The binder covers a stretch of β-sheet and its bordering loops on an immunoglobulin domain-containing protein from Oryzias. Aliphatic side chains and tyrosines lie across this surface, with charged groups among them. All structures and binding effects described here are computed rather than measured.

Target sequence: KTTFFWLLTFINGDRDSLIDAQTNSYLTSEGEDITVVCLFSSPGSRRLFCKETCEGENILIETDRDEDKSGRYSIKYKKLDIGSSLLYVTITKLKQSDSGLYRCGIHEELGPDLEEIFEIIVTEGEFVP

Starting minibinder, 78 residues: MSEEEIRALEASFQFRFLRFLVRRFLAFARRKYGDDREKIRRELEDIAMDILYMSFGIRSPDDLRRIIRRLVAEVMAQ

In silico complex, binder last:
């Protein structure tokens, strides 16, 4: 297991970043696995892991289970006693084509859908900062 | 992990983001639990443990306790 240094890049999902604090960037290497954590202020019944947008074929995983896997993608969801939640999203055996923006989300039956955006940057070899 | 390795981890960009997340979580915990510092501390320790285990891959209980204690003490001191 290898966790590489990542650039701390803060980009809101819309181009105006005044209302969103941060978009995290993760630098990693081809062939590695990566697990990204997303923190939400409330729990949710549906969990999503998406490339770019959470629409149509961009949805990598959509589930109401605490754990699920689809090919190289997986999720693990944890509701916290305080009422917030964590969503871990994993990509195994990273390829350079995995580079890009991703979304992790939880959706509520009644209430707003919550989403966080992050970036994965996959290099050809081991990245040493 | 040696102390030098722990300090290197704590200086890393990934760890700085962990610290940011724990600070965000602290604000939420204070709104919910008010002045209950021990409950808040336990919540911070729990979330830090989970992230260190799941995202950082740290498995040694001794290493986890050392890192978490320092992180949570730092976050709560501010």
């Amino acid at each position: 297991k290898t966790t590489f240094f990542w650039l701390l890049t803060f980009i809101n999902g819309d181009r105006d970043s005044l209302i969103d604090a941060q978009t995290n960037s993760y630098l990693t290497s081809e062939g590695e696995d990566i697990t990204v954590v997303c923190l939400f202020s409330s729990p949710g019944s549906r969990r999503l892991f998406c490339k770019e947008t959470c629409e149509g074929e961009n949805i990598l995983i959509e589930t109401d289970r605490d754990e699920d896997k689809s090919g190289r993608y997986s999720i693990k969801y944890k509701k916290l006693d305080i009422g917030s939640s964590l969503l871990y999203v994993t990509i195994t055996k990273l390829k350079q084509s995995d580079s890009g923006l991703y979304r992790c989300g939880i959706h509520e039956e009644l209430g707003p859908d919550l989403e966080e955006i992050f970036e994965i940057i996959v290099t050809e070899g081991e990245f040493v900062p | 992990m040696s102390e030098e390795e722990i300090r290197a981890l704590e200086a890393s960009f990934q760890f700085r983001f962990l610290r940011f997340l724990v600070r965000r979580f602290l604000a939420f915990a204070r709104r919910k639990y008010g002045d209950d510092r021990e409950k808040i501390r336990r919540e911070l320790e729990d979330i830090a443990m989970d992230i260190l285990y799941m995202s950082f891959g740290i498995r040694s209980p001794d290493d986890l306790r050392r890192i978490i204690r320092r992180l949570v003490a730092e976050v709560m001191a501010q």

The binder's second helix runs past target Asn24, Glu116 and the loop residue Ile82, while its third lies against the strands bearing target Val37, Lys78 and Tyr88. Each variant is compared with the parent sequence, the best design up to that point, and its substitutions are carried forward only if it ranks higher.

Ile51Phe enlarges a third-helix residue that rests on target Val37 and hydrogen-bonds through its backbone to Tyr88. Once it is introduced, the design becomes a far weaker binder in the prediction. No reliable bound arrangement emerges, perhaps because the ring cannot fit where the helix approaches the sheet.

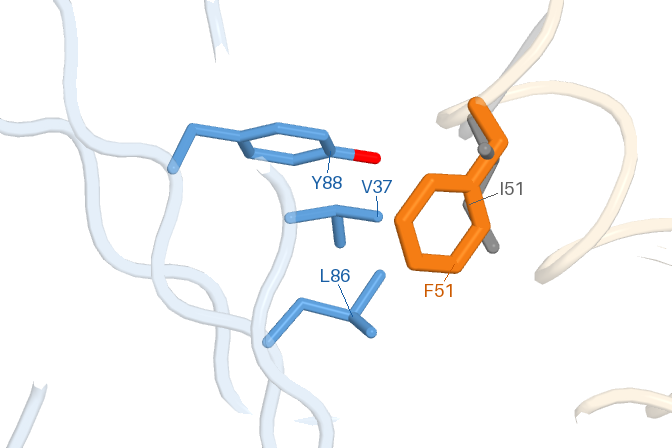
Ile51Phe laid onto the parent's pose near target Val37, Leu86 and Tyr88, with the old side chain gray, the new one orange and target residues blue. Only one of the repeated predictions is pictured each time, with dashes for its possible hydrogen bonds; the description keeps to bonds found in a majority of the models.

Phe17Ile replaces a second-helix ring that touches target Leu8 and Asn24. Were the binder to take it on, the expected result would be improved binding. The binder shifts, with Ile17 against target Asn24 and Tyr26 and its Gln14 bonded to the backbone of target Leu27. A compact branched group may sit more easily here. This variant becomes the parent sequence.

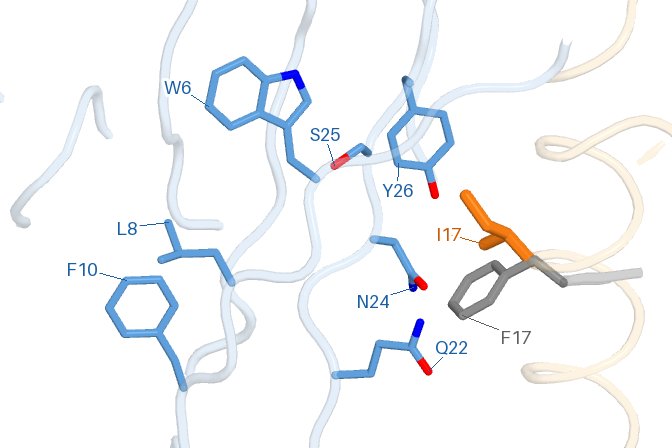
Phe17Ile with target residues including Leu8, Asn24 and Tyr26.

Ala29Phe adds bulk where the second helix only grazes target Ile82. With this substitution, predicted binding weakens sharply. The binder cannot be placed with confidence, which suggests too little room for a ring beside the loop.

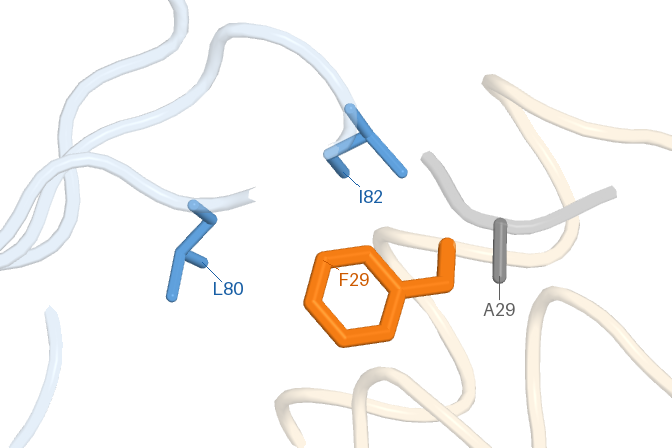
Ala29Phe near target Leu80 and Ile82.

Phe25Leu trims a second-helix residue lying against target Leu39, Leu80 and Ile82. Binding after this change is computed to be greatly improved. Leu25 keeps target Leu39 and Ile82, while binder Leu21, Phe28 and Gln14 gain contact with target Leu39, Ile82 and Tyr26, respectively. The smaller hydrophobe probably lets its neighbours settle, and it joins the parent sequence.

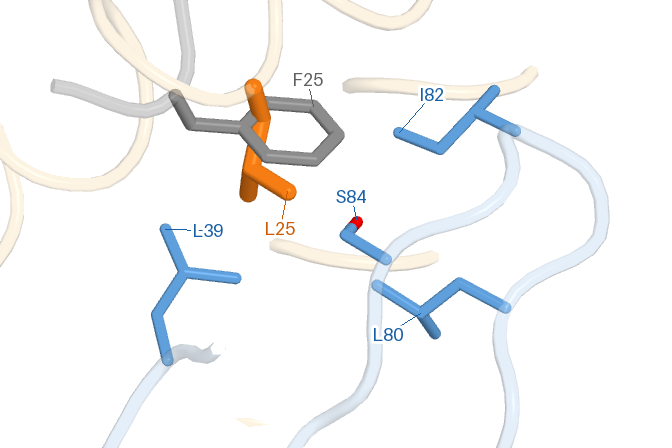
Phe25Leu among target Leu39, Leu80, Ile82 and Ser84.

Leu25Glu puts a charge at that same position, against target Leu39 and Ile82. What it produces is much weaker modelled binding. No dependable pose remains, presumably because these nonpolar partners cannot compensate a carboxylate for the water it sheds.

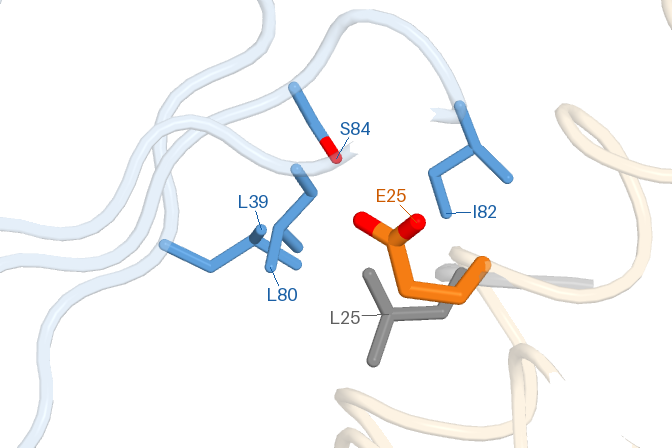
Leu25Glu laid onto the parent's pose near target Leu39, Leu80, Ile82 and Ser84.

Tyr33Phe + Asp50Glu alters both helices. Binder Tyr33 leans on target Ile82, and Asp50 makes a salt bridge to target Lys78 and a hydrogen bond to Tyr88. Once both are introduced, the binder is predicted to hold far more weakly. In a shifted pose, Phe33 retains its contact and Glu50 the salt bridge, but the bond to Tyr88 disappears. The longer acid may fit poorly, although neither substitution is tested alone.

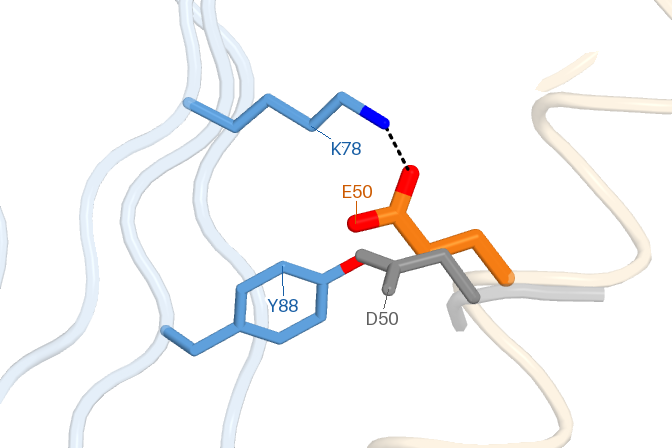
Asp50Glu beside target Lys78 and Tyr88.

Leu21Asp + Asp50Ser changes a second-helix leucine on target Leu39 and the aspartate linking target Lys78 and Tyr88. Were the binder to adopt the pair, a large loss of binding would be expected. Asp21 still meets Leu39, but the binder moves and Ser50 scarcely reaches either partner. Both the missing salt bridge and an acid against leucine could contribute.

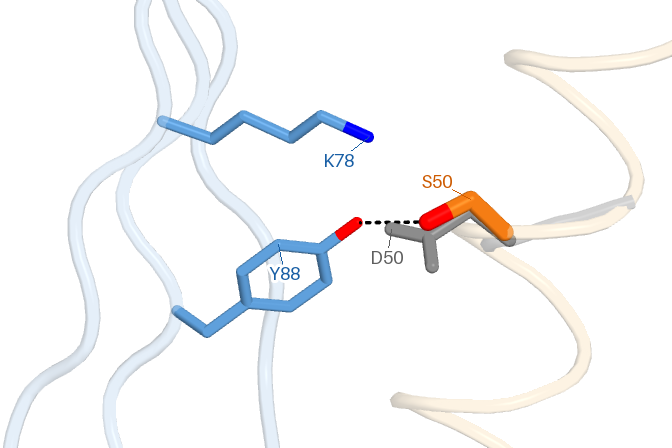
Asp50Ser near target Lys78 and Tyr88, with the parent laid onto the new pose.

Ile47Ala shortens a third-helix side chain that covers target Leu80. With alanine there, modelled binding falls steeply. The methyl group hardly reaches the leucine, so the likely cost is lost hydrophobic packing.

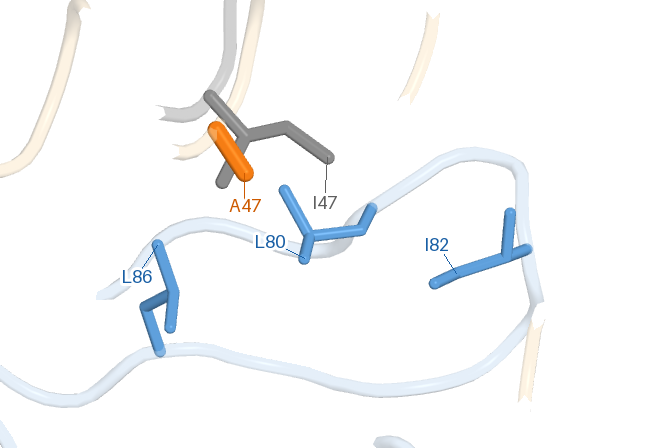
Ile47Ala facing target Leu80, Ile82 and Leu86.

Gln14Val + Met54Gln replaces residues resting on target Tyr26 and Tyr88, respectively. Binding afterwards is predicted to be reduced. Val14 has no lasting contact, and although Gln54 stays on Tyr88, binder Ile51 loses its backbone bond to that tyrosine and its contact with target Val37. An amide may cover the ring less well than methionine, but the two effects cannot be separated.

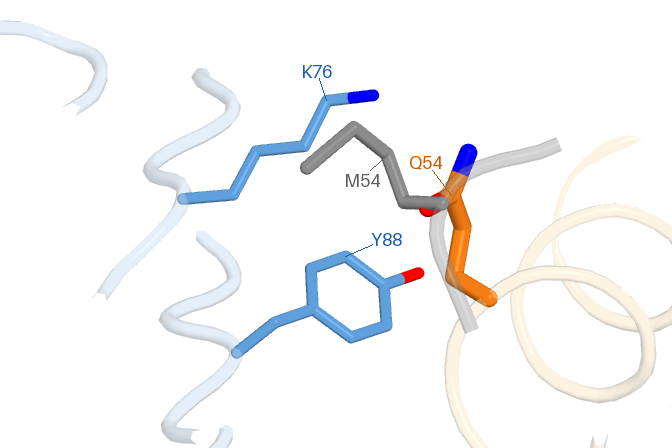
Met54Gln beside target Lys76 and Tyr88.

Ile17Glu + Phe28Tyr affects the isoleucine on target Asn24 and Tyr26 and a second-helix ring on target Ser41, Ile82 and Ser84. What the pair produces is far weaker computed binding. Tyr28 keeps those partners and adds target Leu39, whereas Glu17 nearly disengages as the binder shifts. Lost nonpolar contact at position 17 is a plausible cause, though the new hydroxyl may also matter.

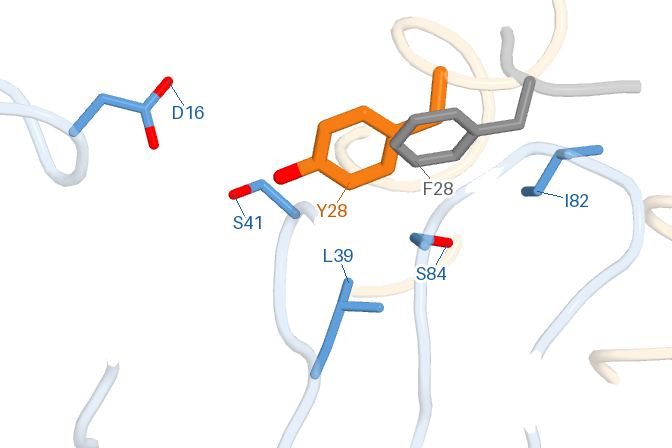
Phe28Tyr with target Asp16, Leu39, Ser41, Ile82 and Ser84.

Ser12Met + Phe13Ser changes a binder loop residue with no stable contact and the adjacent helical ring, which brushes target Trp6, Gln22, Asn24 and Ser25. Once these are introduced, the design becomes a much weaker predicted binder. Neither new residue engages the target, and the pose moves, loosening contacts with target Tyr26, Asp81 and Tyr88. The local contacts do not explain so large an effect.

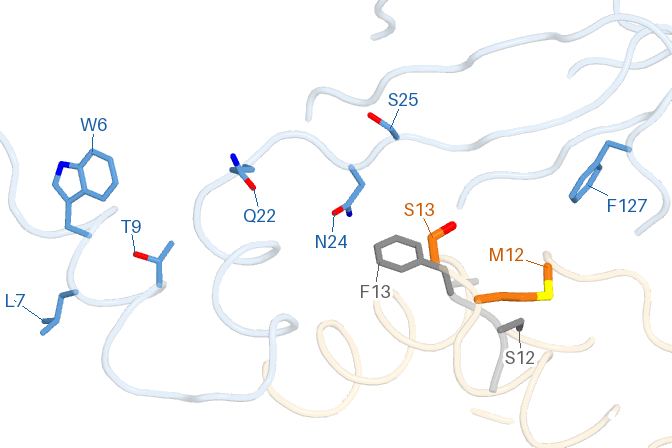
Ser12Met + Phe13Ser with target residues including Trp6, Gln22, Asn24 and Ser25.

Tyr33Gly removes a ring from target Ile82. Were the binder to take on this change, the modelled result would be a severe loss of binding. Gly33 makes no steady contact, and binder Ile17 moves from target Asn24 and Tyr26 to Phe5 and Trp6. Glycine probably gives up packing and also destabilizes the helix.

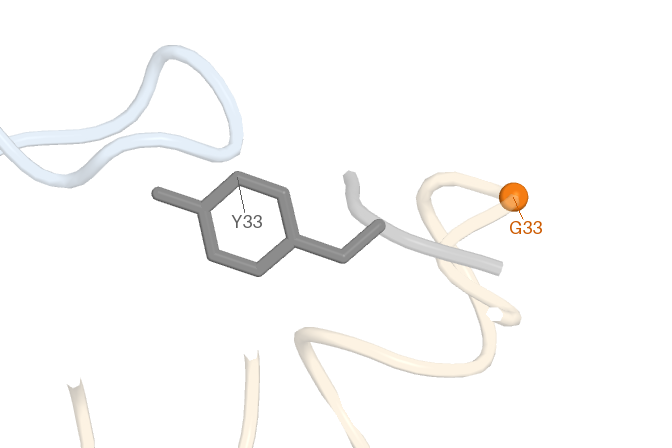
Tyr33Gly with the parent laid onto the new pose and no target residue near enough to draw.

Phe13Val + Arg24His alters the lightly touching ring and a second-helix arginine that lies on target Leu39, hydrogen-bonds to its backbone and pairs with target Glu116. With both changes, predicted binding weakens. Val13 has no regular partner, and His24 keeps only the packing on Leu39. The lost polar links may be responsible, though Val13 could share the cost.

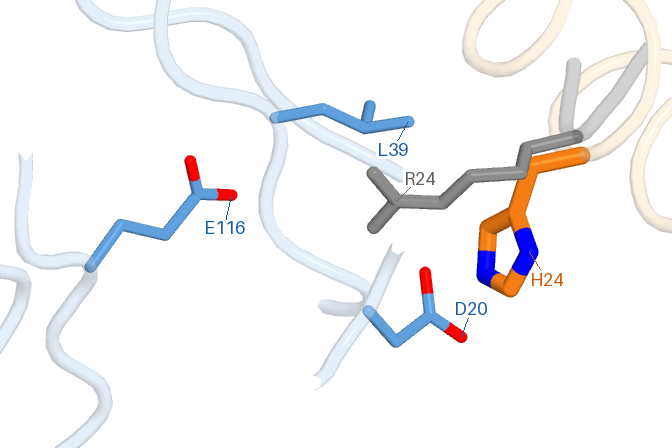
Arg24His near target Asp20, Leu39 and Glu116.

Arg24Glu reverses the charge facing target Leu39 and Glu116. Binding after the reversal is expected to be greatly reduced. Glu24 only skims Leu39 and makes neither polar link, and repulsion from Glu116 may add to the loss.

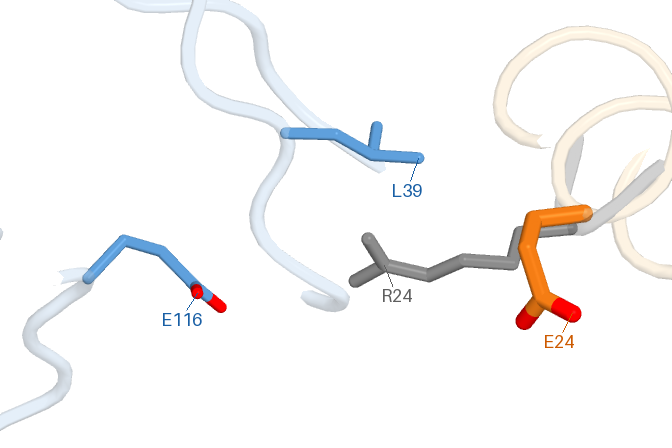
Arg24Glu opposite target Leu39 and Glu116.

Arg24Trp exchanges the same partner of target Leu39 and Glu116 for a broad ring. What it produces in the model is much weaker binding. Trp24 meets target Leu18, Leu39 and Ser41 in a displaced pose. Like histidine and glutamate, it lacks arginine's polar links, and added surface apparently cannot replace them.

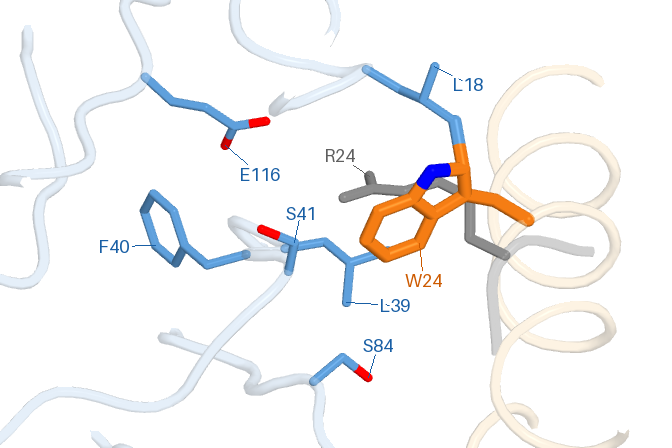
Arg24Trp with target residues including Leu18, Leu39, Ser41 and Glu116.

Phe13Pro + Leu21Lys replaces the ring that brushes the surface around target Asn24 and the leucine on target Leu39. Once they are introduced, the design is predicted to become a tighter binder. Pro13 has no persistent contact, while Lys21 hydrogen-bonds to the backbone of target Val37 and takes over the Glu116 salt bridge from binder Arg24. These bonds plausibly help, but proline near the helix start may too. Both substitutions enter the parent sequence.

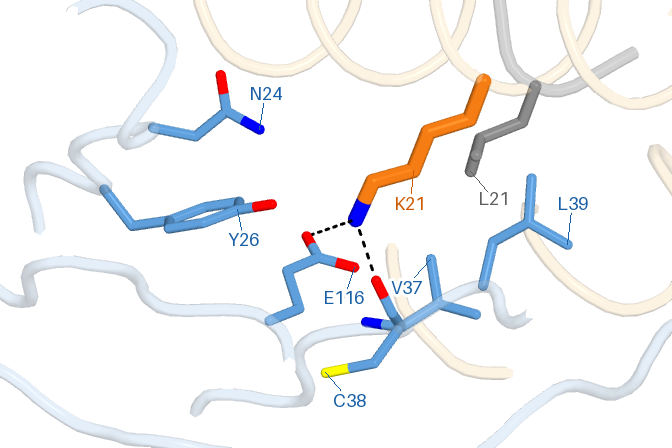
Leu21Lys with target residues including Val37, Leu39 and Glu116.

Asp50Tyr puts a ring in place of the acid bound to target Lys78 and Tyr88. Were the binder to accept it, computed binding would drop markedly. Tyr50 lies on target Lys76 and Tyr88 and hydrogen-bonds to Lys76, but the salt bridge and both binder backbone bonds to Tyr88 are gone. Together with the glutamate and serine variants, this suggests that short reach and negative charge both matter.

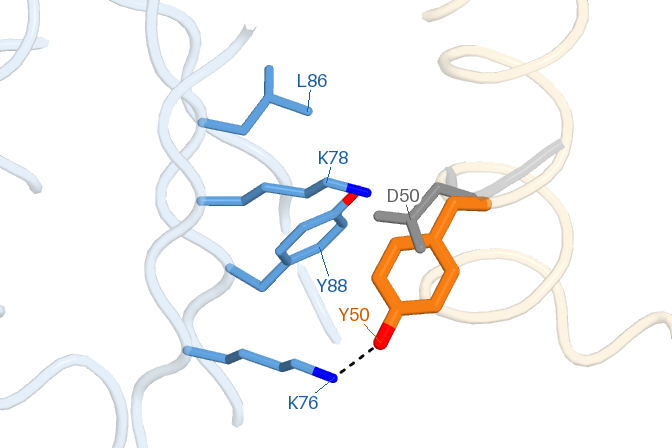
Asp50Tyr among target Lys76, Lys78, Leu86 and Tyr88.

The best design overall carries Phe13Pro + Phe17Ile + Leu21Lys + Phe25Leu. Its predicted binding is far better than that of the starting design, and its interface is modelled with confidence.

Final sequence: MSEEEIRALEASPQFRILRFKVRRLLAFARRKYGDDREKIRRELEDIAMDILYMSFGIRSPDDLRRIIRRLVAEVMAQ

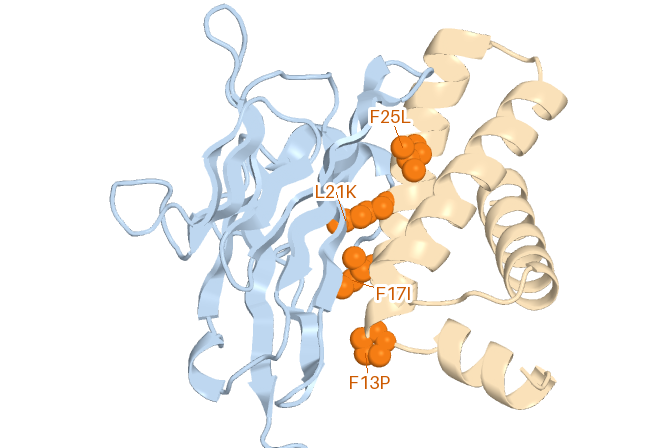
The whole final complex, with the target pale blue, the binder pale orange and side chains that differ from the start as orange spheres.

The predictions favor a binder that meets this target with medium-sized aliphatic side chains: Ile17 on target Asn24 and Tyr26, Leu25 on target Leu39 and Ile82, Ile47 on target Leu80, and Ile51 on target Val37 and Tyr88. Rings at binder positions 28 and 33 complete the packing around target Ile82, with a small residue at 29. The favored polar groups are aspartate at 50, for target Lys78 and Tyr88, and long positive side chains near target Glu116 and the neighbouring strand backbone. These are arginine at 24 and lysine at 21, the latter assessed only alongside Pro13.

The predictions disfavor phenylalanine at binder positions 17, 25, 29 and 51, acids at 24 and 25, and truncation at 33 or 47. They also weigh against trading the charged side chains at 24 and 50 for large rings, even when those rings find new contacts.